The target is a ferrous iron transporter FeoA-like domain-containing protein from Clostridia.

Target sequence: MTLKQGKNNQTYQVLSIKTEQKLERRLEALGLTQGTHITILNNDKKGSLTAKFRGTRFALGKRIADHIEVKEVPCS

Starting nanobody sequence: QLQLVESGGGLVQAGGSLRLSCTASGSGYNMGWFRQGPGKEREFVAVIDWDGVTTYYVDSVKGRFTISRDNAKNTLYLQMNSLKSEDTAVYYCAAIDLLEDPTIYWGKGTRVTVSS

The two are predicted to dock like this:
């Protein structure tokens, strides 16, 4: 599944980022890489997806979120 | 194109304090500080979200550095206390856009030198 399909208040782990190398490097500089945990805070129809990773809230474009493959993190 | 201008760098003795500023020509970004020490790659220091609610710091600066912003002035701050020689670096302001055309905008950097 991709991050674009994520549900509010669910945590996901990044499996891969399938995008051009320049964008992948920029995301890596922010700490968004394979293995990163991301929690969806808001994913409505109208806007960007709001997510939290590495302790900080980010607004992500839906197109970017669709290039991030994730898996659901089991309940701790 | 977004413009970022850092200021406030300088020479300071170990244990001292310094406040960095970064003025942006636009608003609505997550913003952060990165630094590059001599012979090292640029490393993450701190980040703050667009309205100042959530922040994150690299472990080596937790409790010593404070990131803040004044959105009325489009200005980002880094308060650096209890400075160590290891903090010597060029400090870069960054504005982060992960929307339609994802990019990180970088400032030119301001030099911080911590003497013992």
């Amino acid at each position: 599944m991709t991050l674009k399909q994520g549900k509010n208040n669910q945590t996901y782990q990044v499996l891969s980022i399938k995008t051009e190398q320049k964008l992948e490097r920029r995301l890596e500089a922010l700490g968004l890489t394979q293995g990163t945990h991301i929690t969806i805070l808001n994913n409505d129809k109208k806007g960007s997806l709001t997510a939290k990773f590495r302790g900080t809230r980010f607004a992500l474009g839906k197109r970017i979120a669709d290039h991030i493959e994730v898996k659901e993190v089991p309940c701790s | 194109q977004l413009q970022l201008v850092e200021s406030g760098g300088g020479l300071v003795q170990a244990g001292g304090s310094l406040r960095l500023s970064c003025t942006a020509s636009g608003s609505g970004y997550n913003m952060g500080w990165f630094r590059q020490g001599p012979g090292k790659e640029r490393e993450f220091v701190a980040v703050i979200d667009w309205d100042g609610v959530t922040t994150y710091y690299v472990d080596s600066v937790k409790g010593r550095f404070t990131i803040s912003r004044d959105n009325a002035k489009n200005t980002l701050y880094l308060q650096m206390n209890s400075l160590k020689s290891e903090d010597t670096a060029v400090y870069y302001c960054a504005a982060i856009d992960l929307l339609e055309d994802p990019t990180i905008y970088w400032g030119k950097g301001t030099r911080v030198t911590v003497s013992s």

Every structure and binding outcome described here comes from computational prediction, and none has been measured.

The first mutant carries L98F. Binder L98 lies among target L27, L30, F58 and L60, and its backbone hydrogen bonds to that of target G61. The mutant is predicted to bind far worse than the starting design, which remains the incumbent, the best design so far. No reliable complex emerges, but a likely explanation is that this hydrophobic patch fits leucine and cannot accommodate a larger, rigid ring.

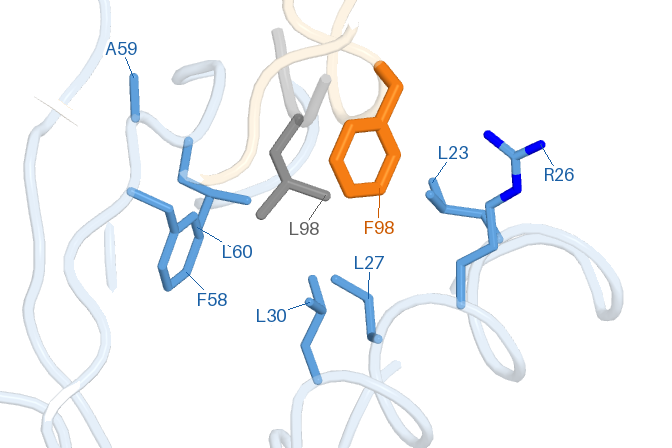
L98F is shown with the old side chain in gray, the new one in orange, and target residues, including L27, L30, F58 and L60, in blue. Here and below, any dashes link polar atoms that lie close in one sampled model; a bond that most other predictions lack is treated as absent in the text.

N30E replaces a binder asparagine that hydrogen bonds to the backbone of target R57 and rests against target F58. The substitution is predicted to be severely damaging, and the nanobody has no dependable placement. Glutamate is longer and cannot donate a hydrogen bond as the amide can, so it probably fails to preserve the backbone contact.

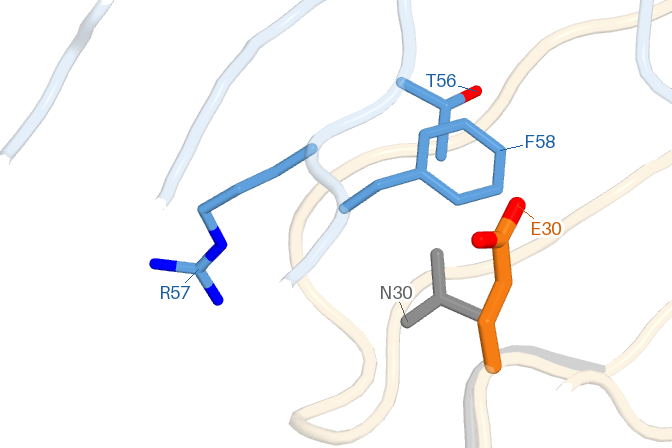
N30E is overlaid on the earlier design's pose, beside target T56, R57 and F58.

L99Y changes a binder leucine that sits against target A59. This mutant comes out behind in the prediction. The tyrosine contacts target G47, S48 and G61 instead, which suggests that the ring is too large to settle on A59.

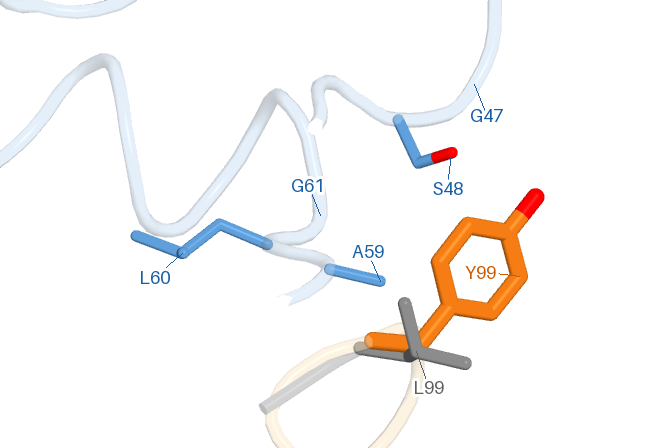
L99Y appears with target G47, S48, A59, L60 and G61.

L99T puts threonine in place of the same leucine next to target A59. It is predicted to improve binding, and the mutant becomes the incumbent. Threonine keeps the A59 contact without adding a partner, so the benefit may lie in a compact, branched side chain making that contact with less bulk and flexibility.

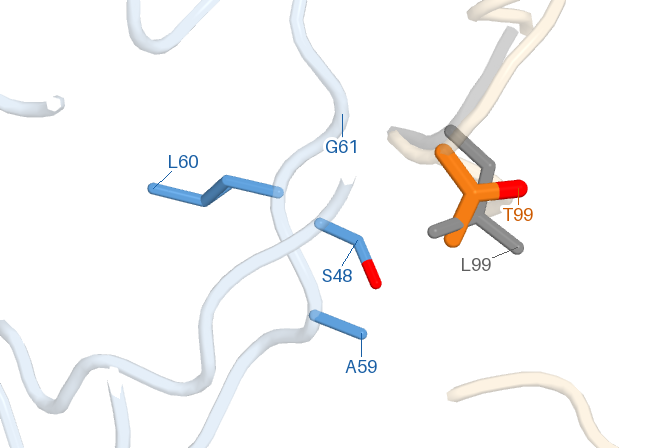
L99T is drawn beside target S48, A59, L60 and G61.

With T99 in place, T103R alters a binder threonine that only grazes target R26. The mutant is predicted to bind worse and is set aside. The arginine also just grazes R26, while binder T54 gains a contact with target T56. These contacts do not explain the result, although a positive charge near R26 may be unfavorable.

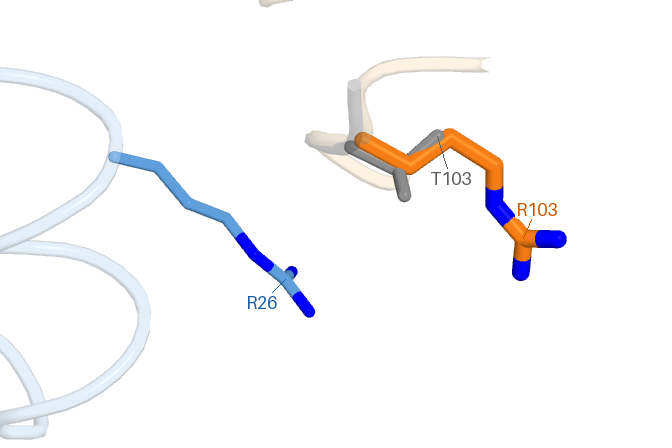
T103R is shown near target R26.

T54Y exchanges a binder threonine that hydrogen bonds to the backbone of target R57. In the prediction, it comes out behind the incumbent. Tyrosine lies against target T56 and R57 but loses the hydrogen bond, and the added surface contact apparently does not compensate.

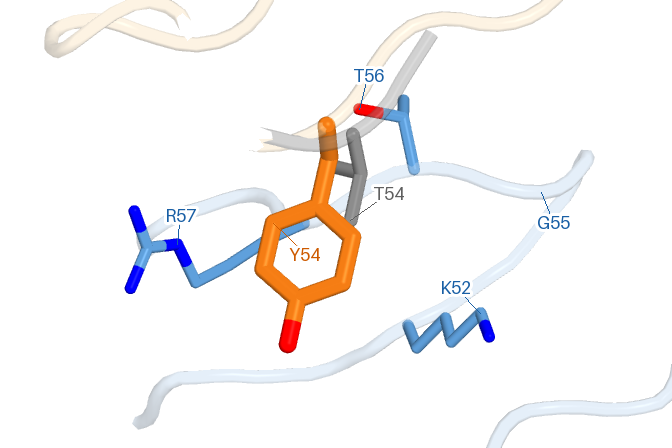
T54Y appears among target K52, G55, T56 and R57.

N30E+V47T combines two binder substitutions. N30 bonds to the target's R57 backbone and touches its F58, while V47 rests on target T56. The pair is predicted to impair binding greatly, leaving no trustworthy model of the complex. Because N30E had a similar effect alone, it could account for the loss, and the effect of V47T remains unknown.

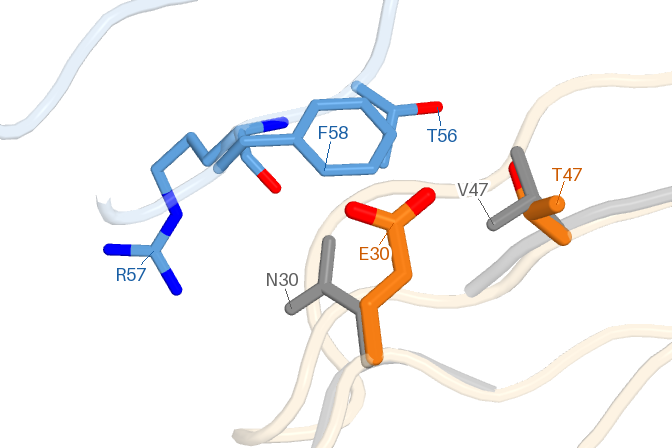
N30E+V47T is overlaid on the earlier design's pose, with target T56, R57 and F58.

I48W+T55R changes two binder residues with only marginal contacts, I48 to target T56 and T55 to target G55 and T56. This mutant comes out far behind in the prediction and cannot be placed with confidence. Position 48 usually faces a nanobody's core, where tryptophan might distort the strand bearing binder V47 and D49, but neither substitution is tested alone.

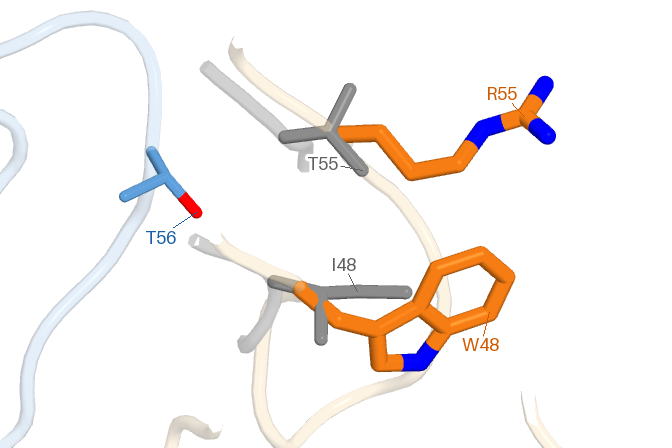
I48W+T55R is shown with target T56.

T99N replaces the binder threonine that contacts target A59. The substitution is predicted to be damaging, so T99 stays. Asparagine merely brushes target S48, A59, L60 and G61. Taken with the leucine and tyrosine results, this suggests that the site favors a small side chain that still offers A59 some nonpolar surface, as threonine's methyl group can.

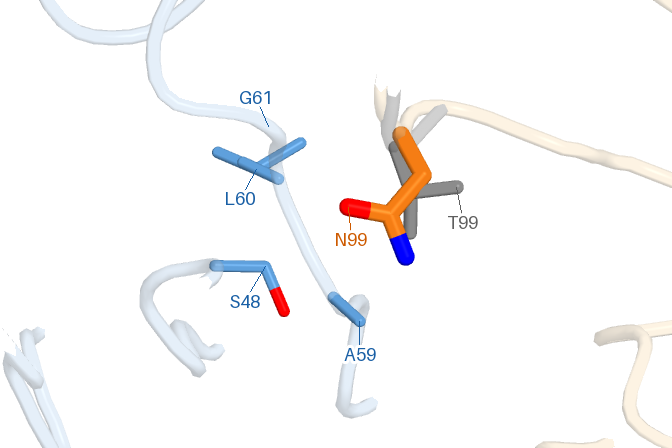
T99N is drawn with target S48, A59, L60 and G61.

E100R reverses the charge of a binder residue in glancing contact with target R63. The mutant is predicted to bind worse than the incumbent. The new arginine finds no stable partner on the target. Charges act at a distance, so a weak attraction to R63 may have become a repulsion.

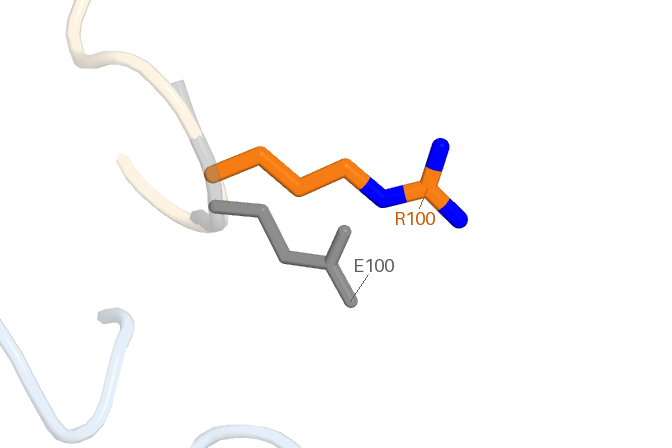
E100R is shown with no target residue close enough to be drawn.

D51S changes a binder aspartate that forms a salt bridge with target R57. It is predicted to impair binding and is not kept. Serine hydrogen bonds to R57, binder T54 gains side-by-side contact with that arginine, and binder Y56 gains a hydrogen bond to target R54. These neutral interactions seem to be worth less than the lost charge pair.

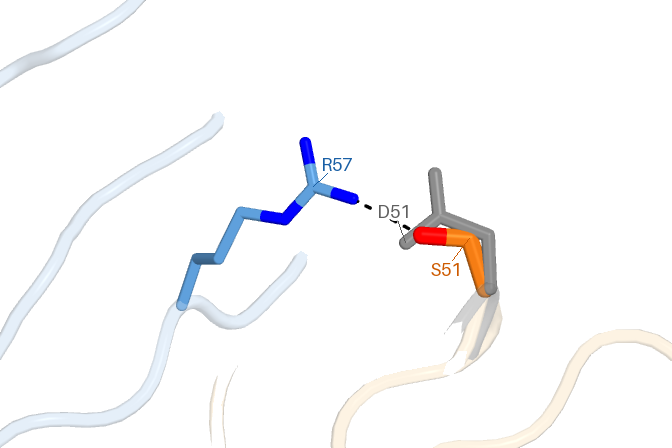
D51S appears beside target R57.

I96F substitutes phenylalanine for a binder isoleucine that leans on target L30. The prediction puts this mutant far behind, with no convincing bound arrangement. As at binder position 98, an aromatic ring probably fits the hydrophobic surface less well than a branched aliphatic side chain does.

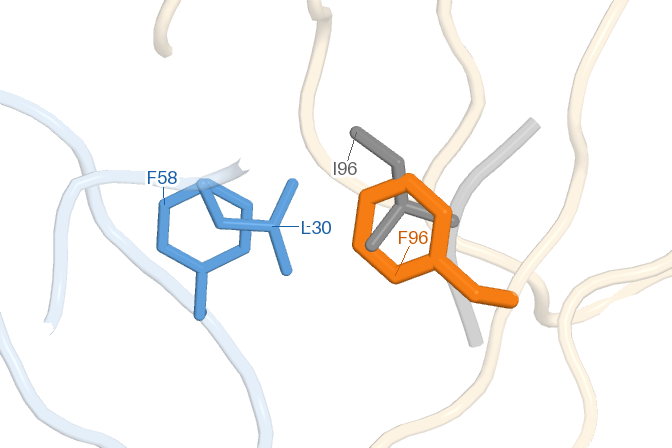
I96F is drawn with target L30 and F58.

V53T alters a binder valine that scarcely reaches target R57. The substitution is predicted to be advantageous and joins L99T in the incumbent. T53 hydrogen bonds to R57, and binder T54 gains contact with target T56. Threonine has nearly the shape of valine, so it likely supplies a hydroxyl partner for the arginine with little disturbance to the loop.

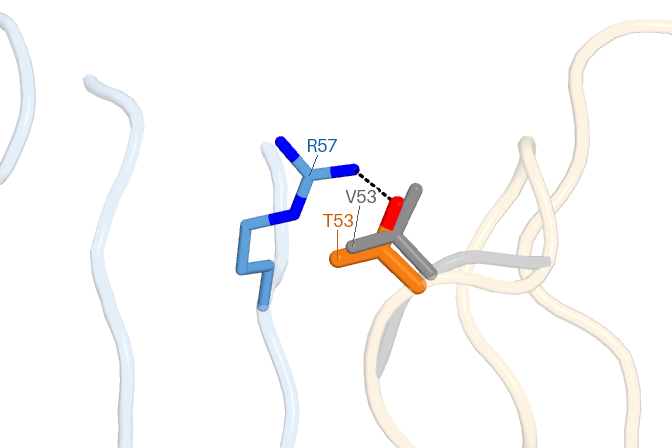
V53T is shown next to target R57.

T54D replaces the neighboring binder threonine, which now touches target T56 as well as bonding to the backbone of target R57. This mutant is predicted to bind much worse. Aspartate keeps the T56 contact and forms a salt bridge with target K52, and binder I96 picks up target F58, but the backbone hydrogen bond disappears. Tyrosine loses the same bond, which points to the threonine hydroxyl as the important feature here.

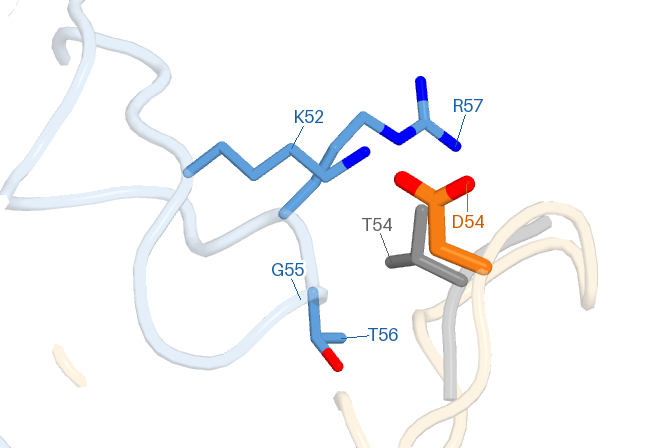
T54D appears with target K52, G55, T56 and R57.

D49E lengthens a binder side chain that lies against target R57 and forms a salt bridge with it. The change is predicted to be highly damaging, and D49 is retained. Glutamate keeps both interactions, touches target T56 and bonds to the R57 backbone, while binder F34 and I96 gain contacts with target A29 and F58, respectively. However, binder W50 loses target F58, and binder T54 loses its own bond to the R57 backbone. The extra methylene group seems to displace interactions more valuable than those it creates.

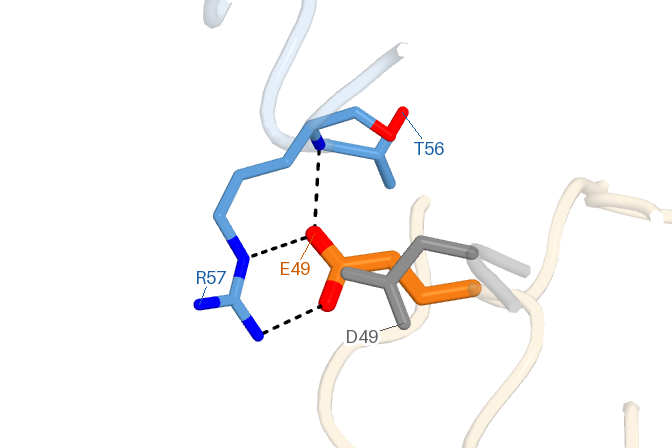
D49E is drawn beside target T56 and R57.

T55S+P102G shrinks two binder residues. T55 lightly touches target G55 and T56, whereas P102 nestles against target L23, R63 and I64 and hydrogen bonds through its backbone to target R26. The mutant comes out ahead in the prediction and becomes the incumbent. S55 remains a marginal contact, G102 keeps only the bond to R26, and binder L98 loses a contact with target I64. The contacts do not explain the gain. Glycine may let the loop relax, but neither substitution can be credited separately.

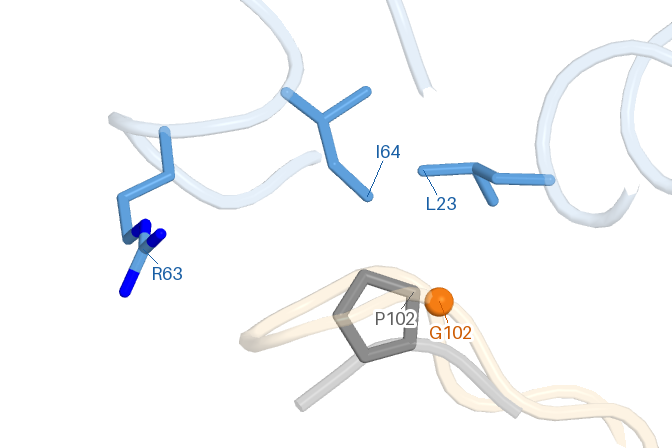
P102G is shown with target L23, R63 and I64.

The best design overall is therefore V53T+T55S+L99T+P102G. It is predicted to bind far better than the starting nanobody, and its interface is modelled with confidence.

Final nanobody sequence: QLQLVESGGGLVQAGGSLRLSCTASGSGYNMGWFRQGPGKEREFVAVIDWDGTTSYYVDSVKGRFTISRDNAKNTLYLQMNSLKSEDTAVYYCAAIDLTEDGTIYWGKGTRVTVSS

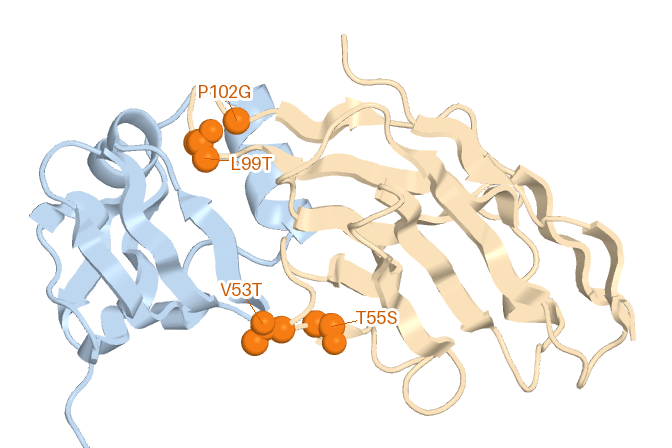
The whole final complex is shown with the target in pale blue, the binder in pale orange, and the side chains that differ from the start as orange spheres.

The predictions favor a binder that engages two adjoining features of this target. One is target R57, which is surrounded by short polar side chains from the binder: aspartates at 49 and 51 for salt bridges, threonine at 53 for a hydrogen bond, and asparagine at 30 and threonine at 54 for bonds to its backbone. Binder W50 covers both R57 and target F58. The other feature is the hydrophobic patch of target L27, L30, F58 and L60, met by the branched aliphatic side chains of binder I96, L98 and I104. Around these, the predictions favor a compact threonine at binder position 99 against target A59, and serine at 55 together with glycine at 102, whose backbone still bonds to target R26.

The predictions disfavor aromatic rings at binder positions 54, 96, 98 and 99, glutamate at 30 or 49, asparagine at 99, removal of the charge at 51, arginine at 100 or 103, and the bulky pair I48W+T55R. They also argue against trading the hydrogen bond between binder T54 and the target backbone for new contacts, even a salt bridge.